User: The target is a winged helix-turn-helix domain-containing protein from Planctomycetota.

Target sequence: MTTATSTDSATFEMISRIGETAGAIWATLQVDGPMSLSRLVKQIGLPRDQVMQAIGWLAREDKLAFEDNGRNRLVCLREAT

Starting antibody Fv, numbered sequentially along each chain: VH: QVQLQESGPGLVKPSETLSLTCTVSGFSISKYAWHWVRQAPGKGLEWLGVIYPGGITTYNTPFTSRLTISVDTSKNQFSLKLSSVTAADTAVYYCARGKKNALDHWGQGTLVTVSS VL: EIVLTQSPDFQSVTPKEKVTITCRASQSVDDLVHWYQQKPDQSPKLLIKHASELASGIPSRFSGSGSGTDFTLTINSLEAEDAATYYCQQTDNGPRTFGQGTKLEIK

All structures and effects on binding here are computed predictions, with nothing measured in the lab.

What does heavy-chain T58→Y do in the first round?

Reply: T58, in CDR-H2, has no lasting contact with the target. The edit ranks far better and enters the working design. Tyrosine brushes target A24, T28, Q43 and I44, and light-chain D92 gains a backbone hydrogen bond to target Q43. The ring may fill space threonine cannot reach, though such light contacts hardly explain so large a gain.

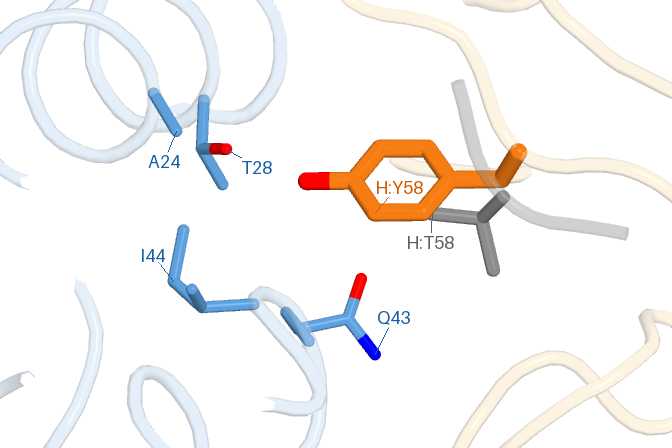
Heavy-chain T58→Y is shown with the old side chain gray, the new one orange, and target A24, T28, Q43 and I44 blue. Here and below, any dashes link polar atoms that lie close in one sampled model; the discussion ignores those that don't recur across predictions.

User: What about heavy-chain P53→V?

Reply: This CDR-H2 proline rests against target V31. With valine, predicted affinity is much lower, so proline stays. Valine meets target A27 instead, and the antibody sits differently. Proline's rigid ring may hold the loop in a shape that fits this helix.

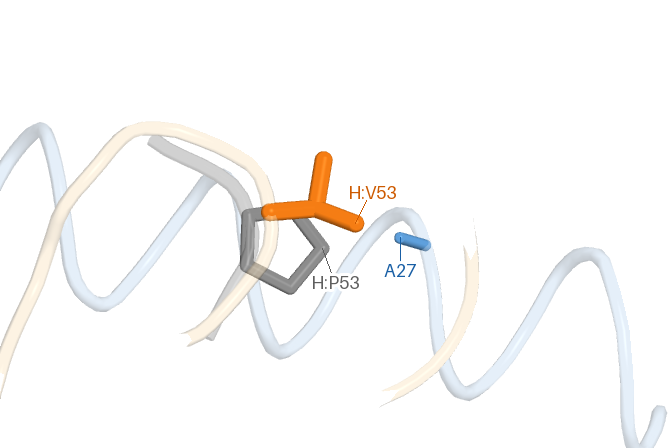
Heavy-chain P53→V appears beside target A27, with the old binder laid onto the new pose.

User: And heavy-chain I56→N + light-chain L32→M?

Reply: I56 in CDR-H2 lies against target A24, and L32 in CDR-L1 against target R39. The pair ranks about level with the working design and is not adopted. Both replacements keep those contacts, suggesting some tolerance for side chains of similar size.

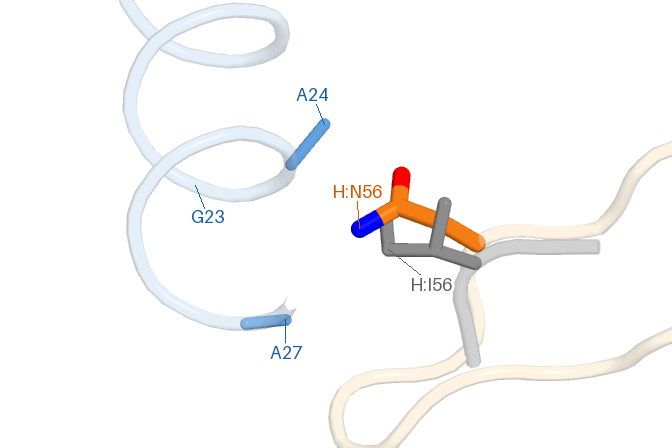
Heavy-chain I56→N is drawn with target G23, A24 and A27.

User: How does light-chain L32→A fare?

Reply: It replaces the leucine lying against target R39. The edit is predicted to diminish binding, so leucine remains. Alanine only grazes the arginine, probably because a methyl group is too short to support that long side chain.

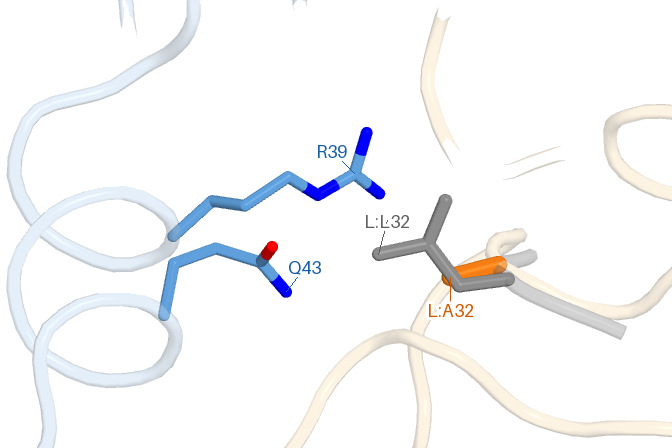
Light-chain L32→A is shown with target R39 and Q43.

User: What happens with light-chain T91→N + D92→N?

Reply: Both CDR-L3 residues make backbone hydrogen bonds to target Q43, and D92 forms a salt bridge with target K42. The variant comes out far behind in the prediction and is dropped. Those bonds vanish, leaving N91 skimming target Q43 and N92 skimming target R39. Lost charge, a shifted backbone or both could be responsible.

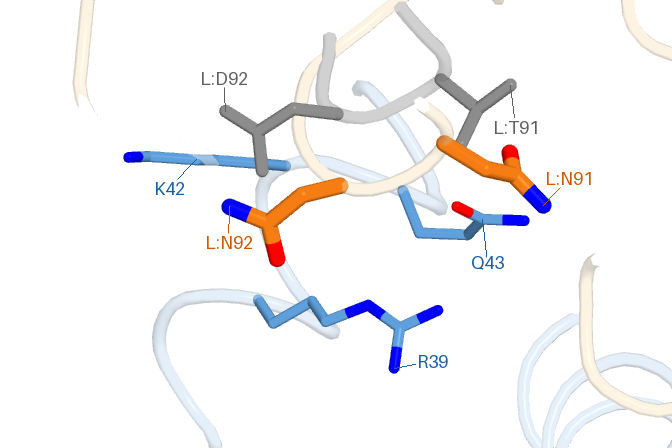
Light-chain T91→N + D92→N appears with target R39, K42 and Q43.

User: And light-chain L32→W + N93→L?

Reply: L32 leans on target R39, while N93 in CDR-L3 just reaches target K42. This ranks worse, and neither edit is kept. Tryptophan and leucine pack against those respective partners, but light-chain D31 loses its salt bridge to target R39, and light-chain T91 and D92 lose their backbone hydrogen bonds to target Q43. The new packing may displace these polar contacts.

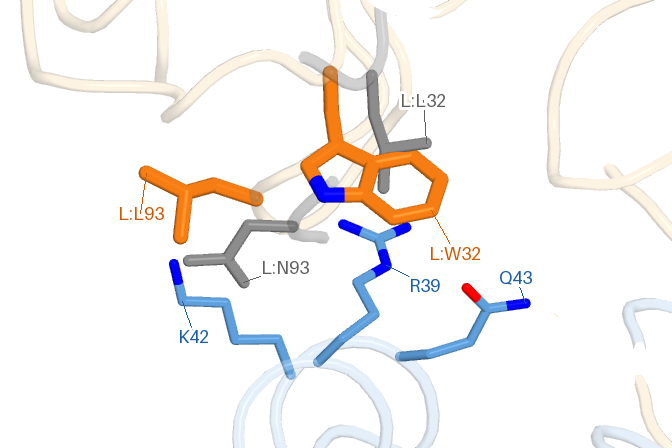
Light-chain L32→W + N93→L is drawn with target R39, K42 and Q43.

User: What about light-chain D30→G + L32→F?

Reply: Both CDR-L1 residues engage target R39, D30 through a salt bridge and L32 through packing. The pair is predicted to impair binding severely and is discarded. Phenylalanine still packs there, and light-chain T91 gains a backbone hydrogen bond to that arginine, but glycine loses contact and the light-chain D31 salt bridge also goes. Lost charge pairing is a likely cause, although neither edit is isolated.

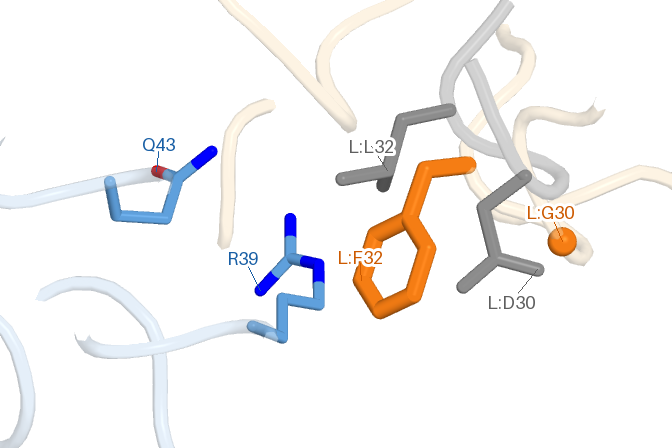
Light-chain D30→G + L32→F is shown with target R39 and Q43.

User: How about heavy-chain Y58→F + K100→F?

Reply: Y58 brushes target A24, T28, Q43 and I44, and K100 in CDR-H3 lies against target D32. Predicted affinity is far lower, so the working design stands. F58 grazes only target I44, while F100 still meets target D32. Removing a positive charge beside that aspartate may hurt, as may removing the tyrosine hydroxyl.

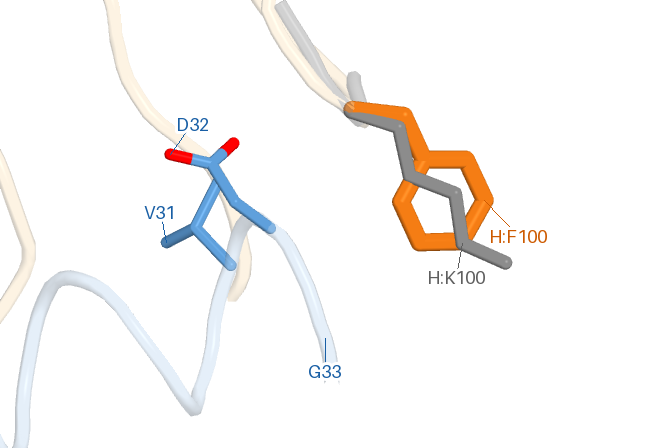
Heavy-chain K100→F appears with target V31, D32 and G33.

User: What does heavy-chain P53→M + light-chain D92→Q do?

Reply: P53 contacts target V31, and D92 bonds with target K42 and Q43. The pair ranks far worse and is set aside. The variant cannot be placed reliably, so its contacts are unknown. Losing loop rigidity and a negative charge would fit the earlier rounds at these positions.

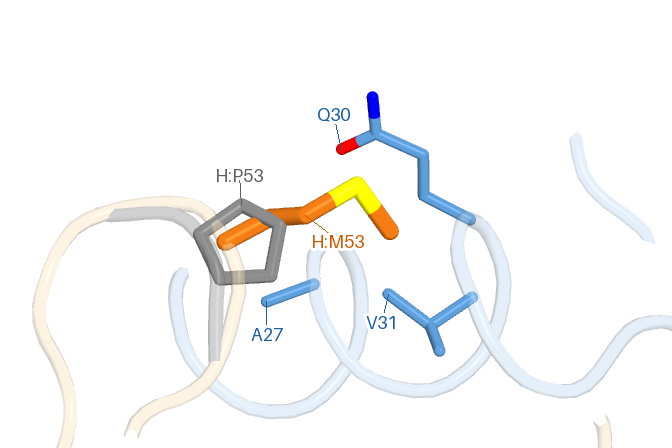
Heavy-chain P53→M is drawn with target A27, Q30 and V31, the variant laid onto the earlier design's pose.

User: And heavy-chain G54→L + K100→R?

Reply: G54 in CDR-H2 makes no consistent contact, while K100 rests on target D32. Together the edits are predicted to boost binding, and both join the working design. Leucine packs against target G23 and W26, arginine keeps the target D32 contact and adds a backbone hydrogen bond to it, and heavy-chain P53 now meets target A27. Covering nonpolar helix surface plausibly helps, but either edit could contribute.

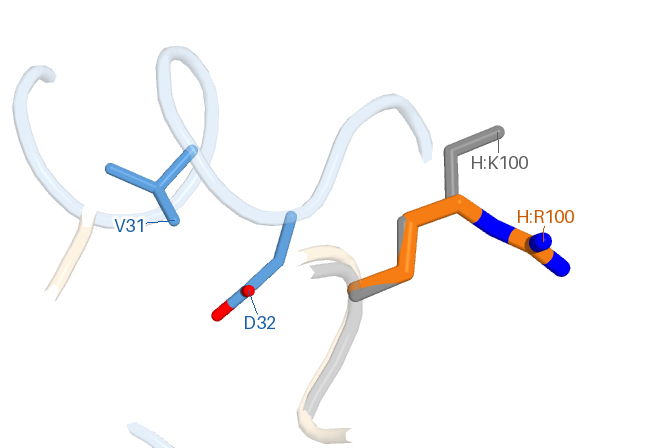
Heavy-chain K100→R is shown with target V31 and D32.

User: What about heavy-chain K99→R + R100→K?

Reply: In CDR-H3, K99 lightly touches target V31 and D32, and R100 meets the latter through packing and a backbone hydrogen bond. Predicted affinity is essentially unchanged, so the swap is not kept. Those contacts persist, and K100 adds a backbone-to-backbone hydrogen bond with target V31. Either arrangement of positive residues seems acceptable.

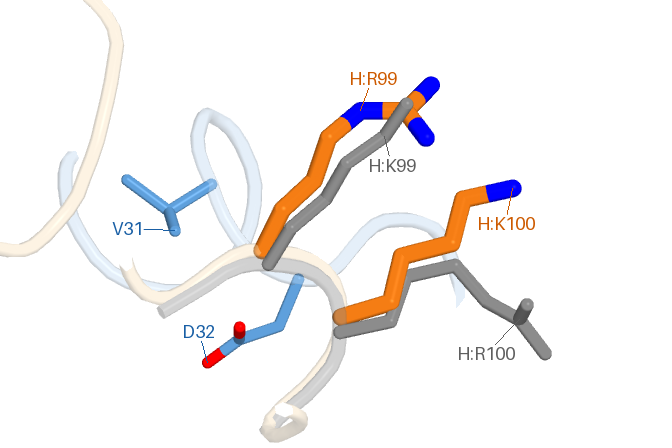
Heavy-chain K99→R + R100→K appears with target V31 and D32.

User: How does heavy-chain S30→N fare?

Reply: S30, in CDR-H1, has no stable target contact. The edit ranks about the same, and serine stays. Asparagine finds no partner either, presumably because this position lies outside the interface.

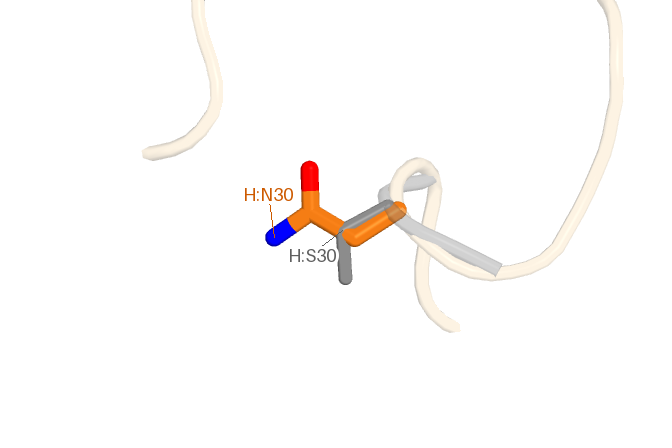
Heavy-chain S30→N is shown with no target residue close enough to draw.

User: And heavy-chain G98→F + light-chain R96→K?

Reply: G98 in CDR-H3 grazes target V31, and R96 in CDR-L3 grazes target Q43. The pair comes out behind in the prediction and is left out. Phenylalanine only brushes target V31 and D32, and lysine target Q43. Heavy-chain A33 gains contact with target V31, but heavy-chain Y52 stops packing against target D32 and heavy-chain N101 loses its hydrogen bond to target Q43. The added ring may crowd its neighbours.

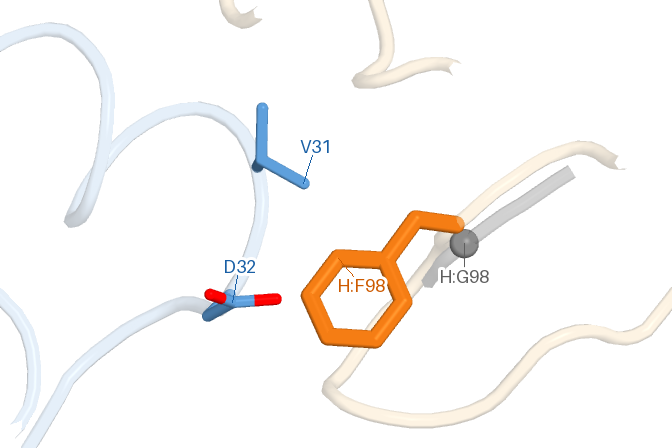
Heavy-chain G98→F is drawn with target V31 and D32.

User: What happens with heavy-chain Y52→W?

Reply: This CDR-H2 tyrosine lies across target A27, T28, V31 and D32, hydrogen bonding to the aspartate. Tryptophan is predicted to diminish binding sharply, so tyrosine remains. No dependable pose emerges to explain why, but the larger ring lacks the hydroxyl and may not fit.

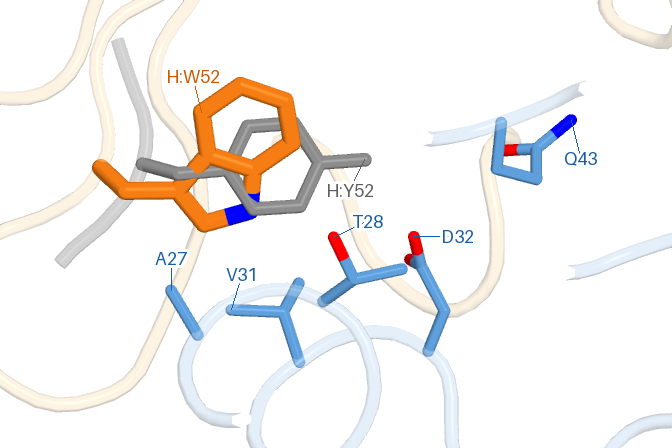
Heavy-chain Y52→W appears with target A27, T28, V31, D32 and Q43, the variant laid onto the earlier design's pose.

User: What about heavy-chain N101→F?

Reply: N101 in CDR-H3 makes a hydrogen bond to target Q43 and a backbone hydrogen bond to target D32. Predicted affinity is higher, and the working design takes the edit. Phenylalanine keeps the backbone bond and packs against target D32, M35, R39 and Q43, while heavy-chain A33 gains contact with target V31. Broader packing apparently outweighs the lost hydrogen bond, since even polar residues offer carbon surfaces to a ring.

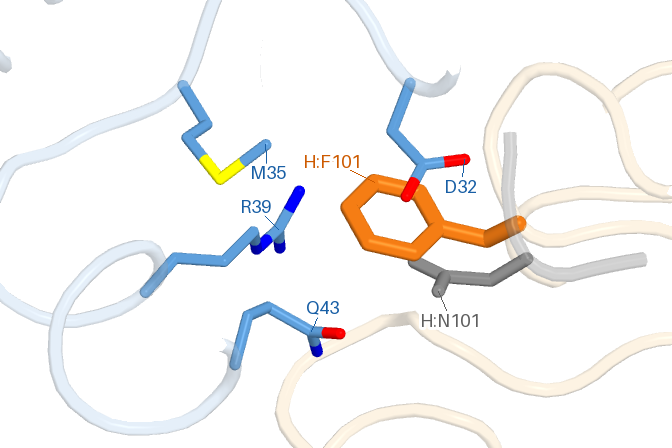
Heavy-chain N101→F is shown with target D32, M35, R39 and Q43.

User: And heavy-chain L54→S + light-chain L32→Q?

Reply: L54 covers target G23 and W26, and L32 supports target R39. The variant ranks worse, so both leucines stay. Serine merely skims target G23, A24 and A27, while glutamine still meets target R39. Heavy-chain A33, Y52 and F101 lose packing against target V31, A27 and R39, respectively. These losses seem to outweigh heavy-chain Y58's new packing against target I44 and hydrogen bonds to the backbone of target Q43 and I44.

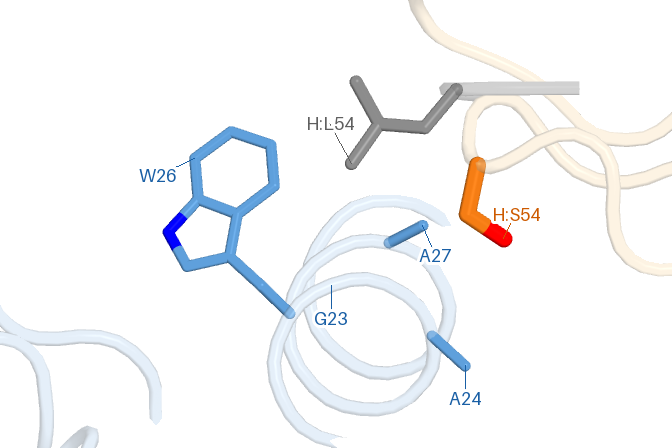
Heavy-chain L54→S is drawn with target G23, A24, W26 and A27.

User: How about light-chain D30→N + D31→L?

Reply: Both CDR-L1 aspartates form salt bridges with target R39. The pair is predicted to impair binding greatly and is not retained. N30 only brushes target R39 and K42, and L31 makes no lasting contact. Target R39 gains a salt bridge with light-chain D92 but loses its packing with heavy-chain F101. This again suggests that the arginine favors acidic partners in CDR-L1.

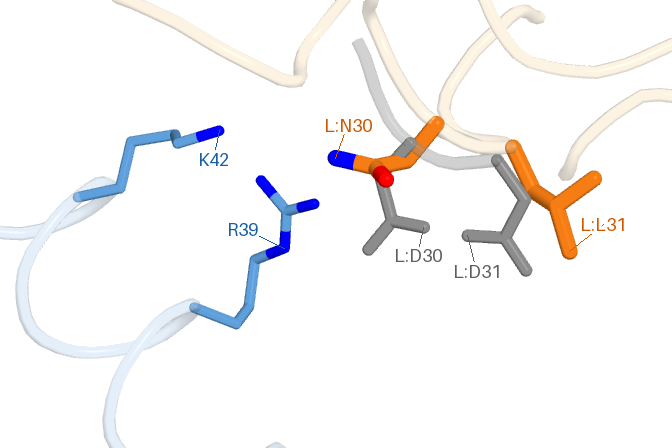
Light-chain D30→N + D31→L appears with target R39 and K42.

User: Which design is best overall?

Reply: The one carrying heavy-chain G54→L + T58→Y + K100→R + N101→F, with the light chain unchanged. It ranks far better than the start, and its interface is predicted with confidence.

Final sequence: VH: QVQLQESGPGLVKPSETLSLTCTVSGFSISKYAWHWVRQAPGKGLEWLGVIYPLGITYYNTPFTSRLTISVDTSKNQFSLKLSSVTAADTAVYYCARGKRFALDHWGQGTLVTVSS VL: EIVLTQSPDFQSVTPKEKVTITCRASQSVDDLVHWYQQKPDQSPKLLIKHASELASGIPSRFSGSGSGTDFTLTINSLEAEDAATYYCQQTDNGPRTFGQGTKLEIK

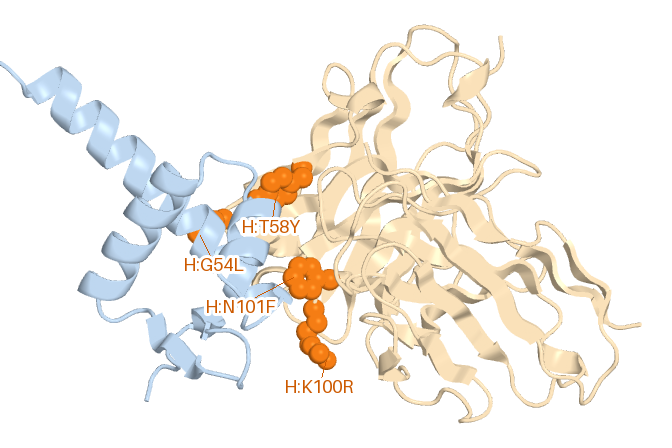
The whole final complex shows the target pale blue, the binder pale orange and the side chains that differ from the start as orange spheres.

User: What does this target want from a binder?

Reply: Along target G23 to D32, the predictions favor close packing by heavy-chain CDR-H2: tyrosine at 52 to bond with target D32, proline at 53, leucine at 54 against target W26, and tyrosine at 58. In heavy-chain CDR-H3, they favor lysine or arginine at 100 beside target D32, and phenylalanine at 101 reaching target M35, R39 and Q43.

Opposite target R39 and K42, they favor light-chain aspartates at 30, 31 and 92, with leucine or methionine at 32, while light-chain T91 and D92 keep their backbone hydrogen bonds to target Q43.

They argue against tryptophan at heavy-chain 52, valine at heavy-chain 53 and alanine at light-chain 32. With less certainty, because the edits come in pairs, they also disfavor removing those light-chain acids, shrinking heavy-chain L54, or putting aromatic rings at light-chain 32 or heavy-chain 98 and 100.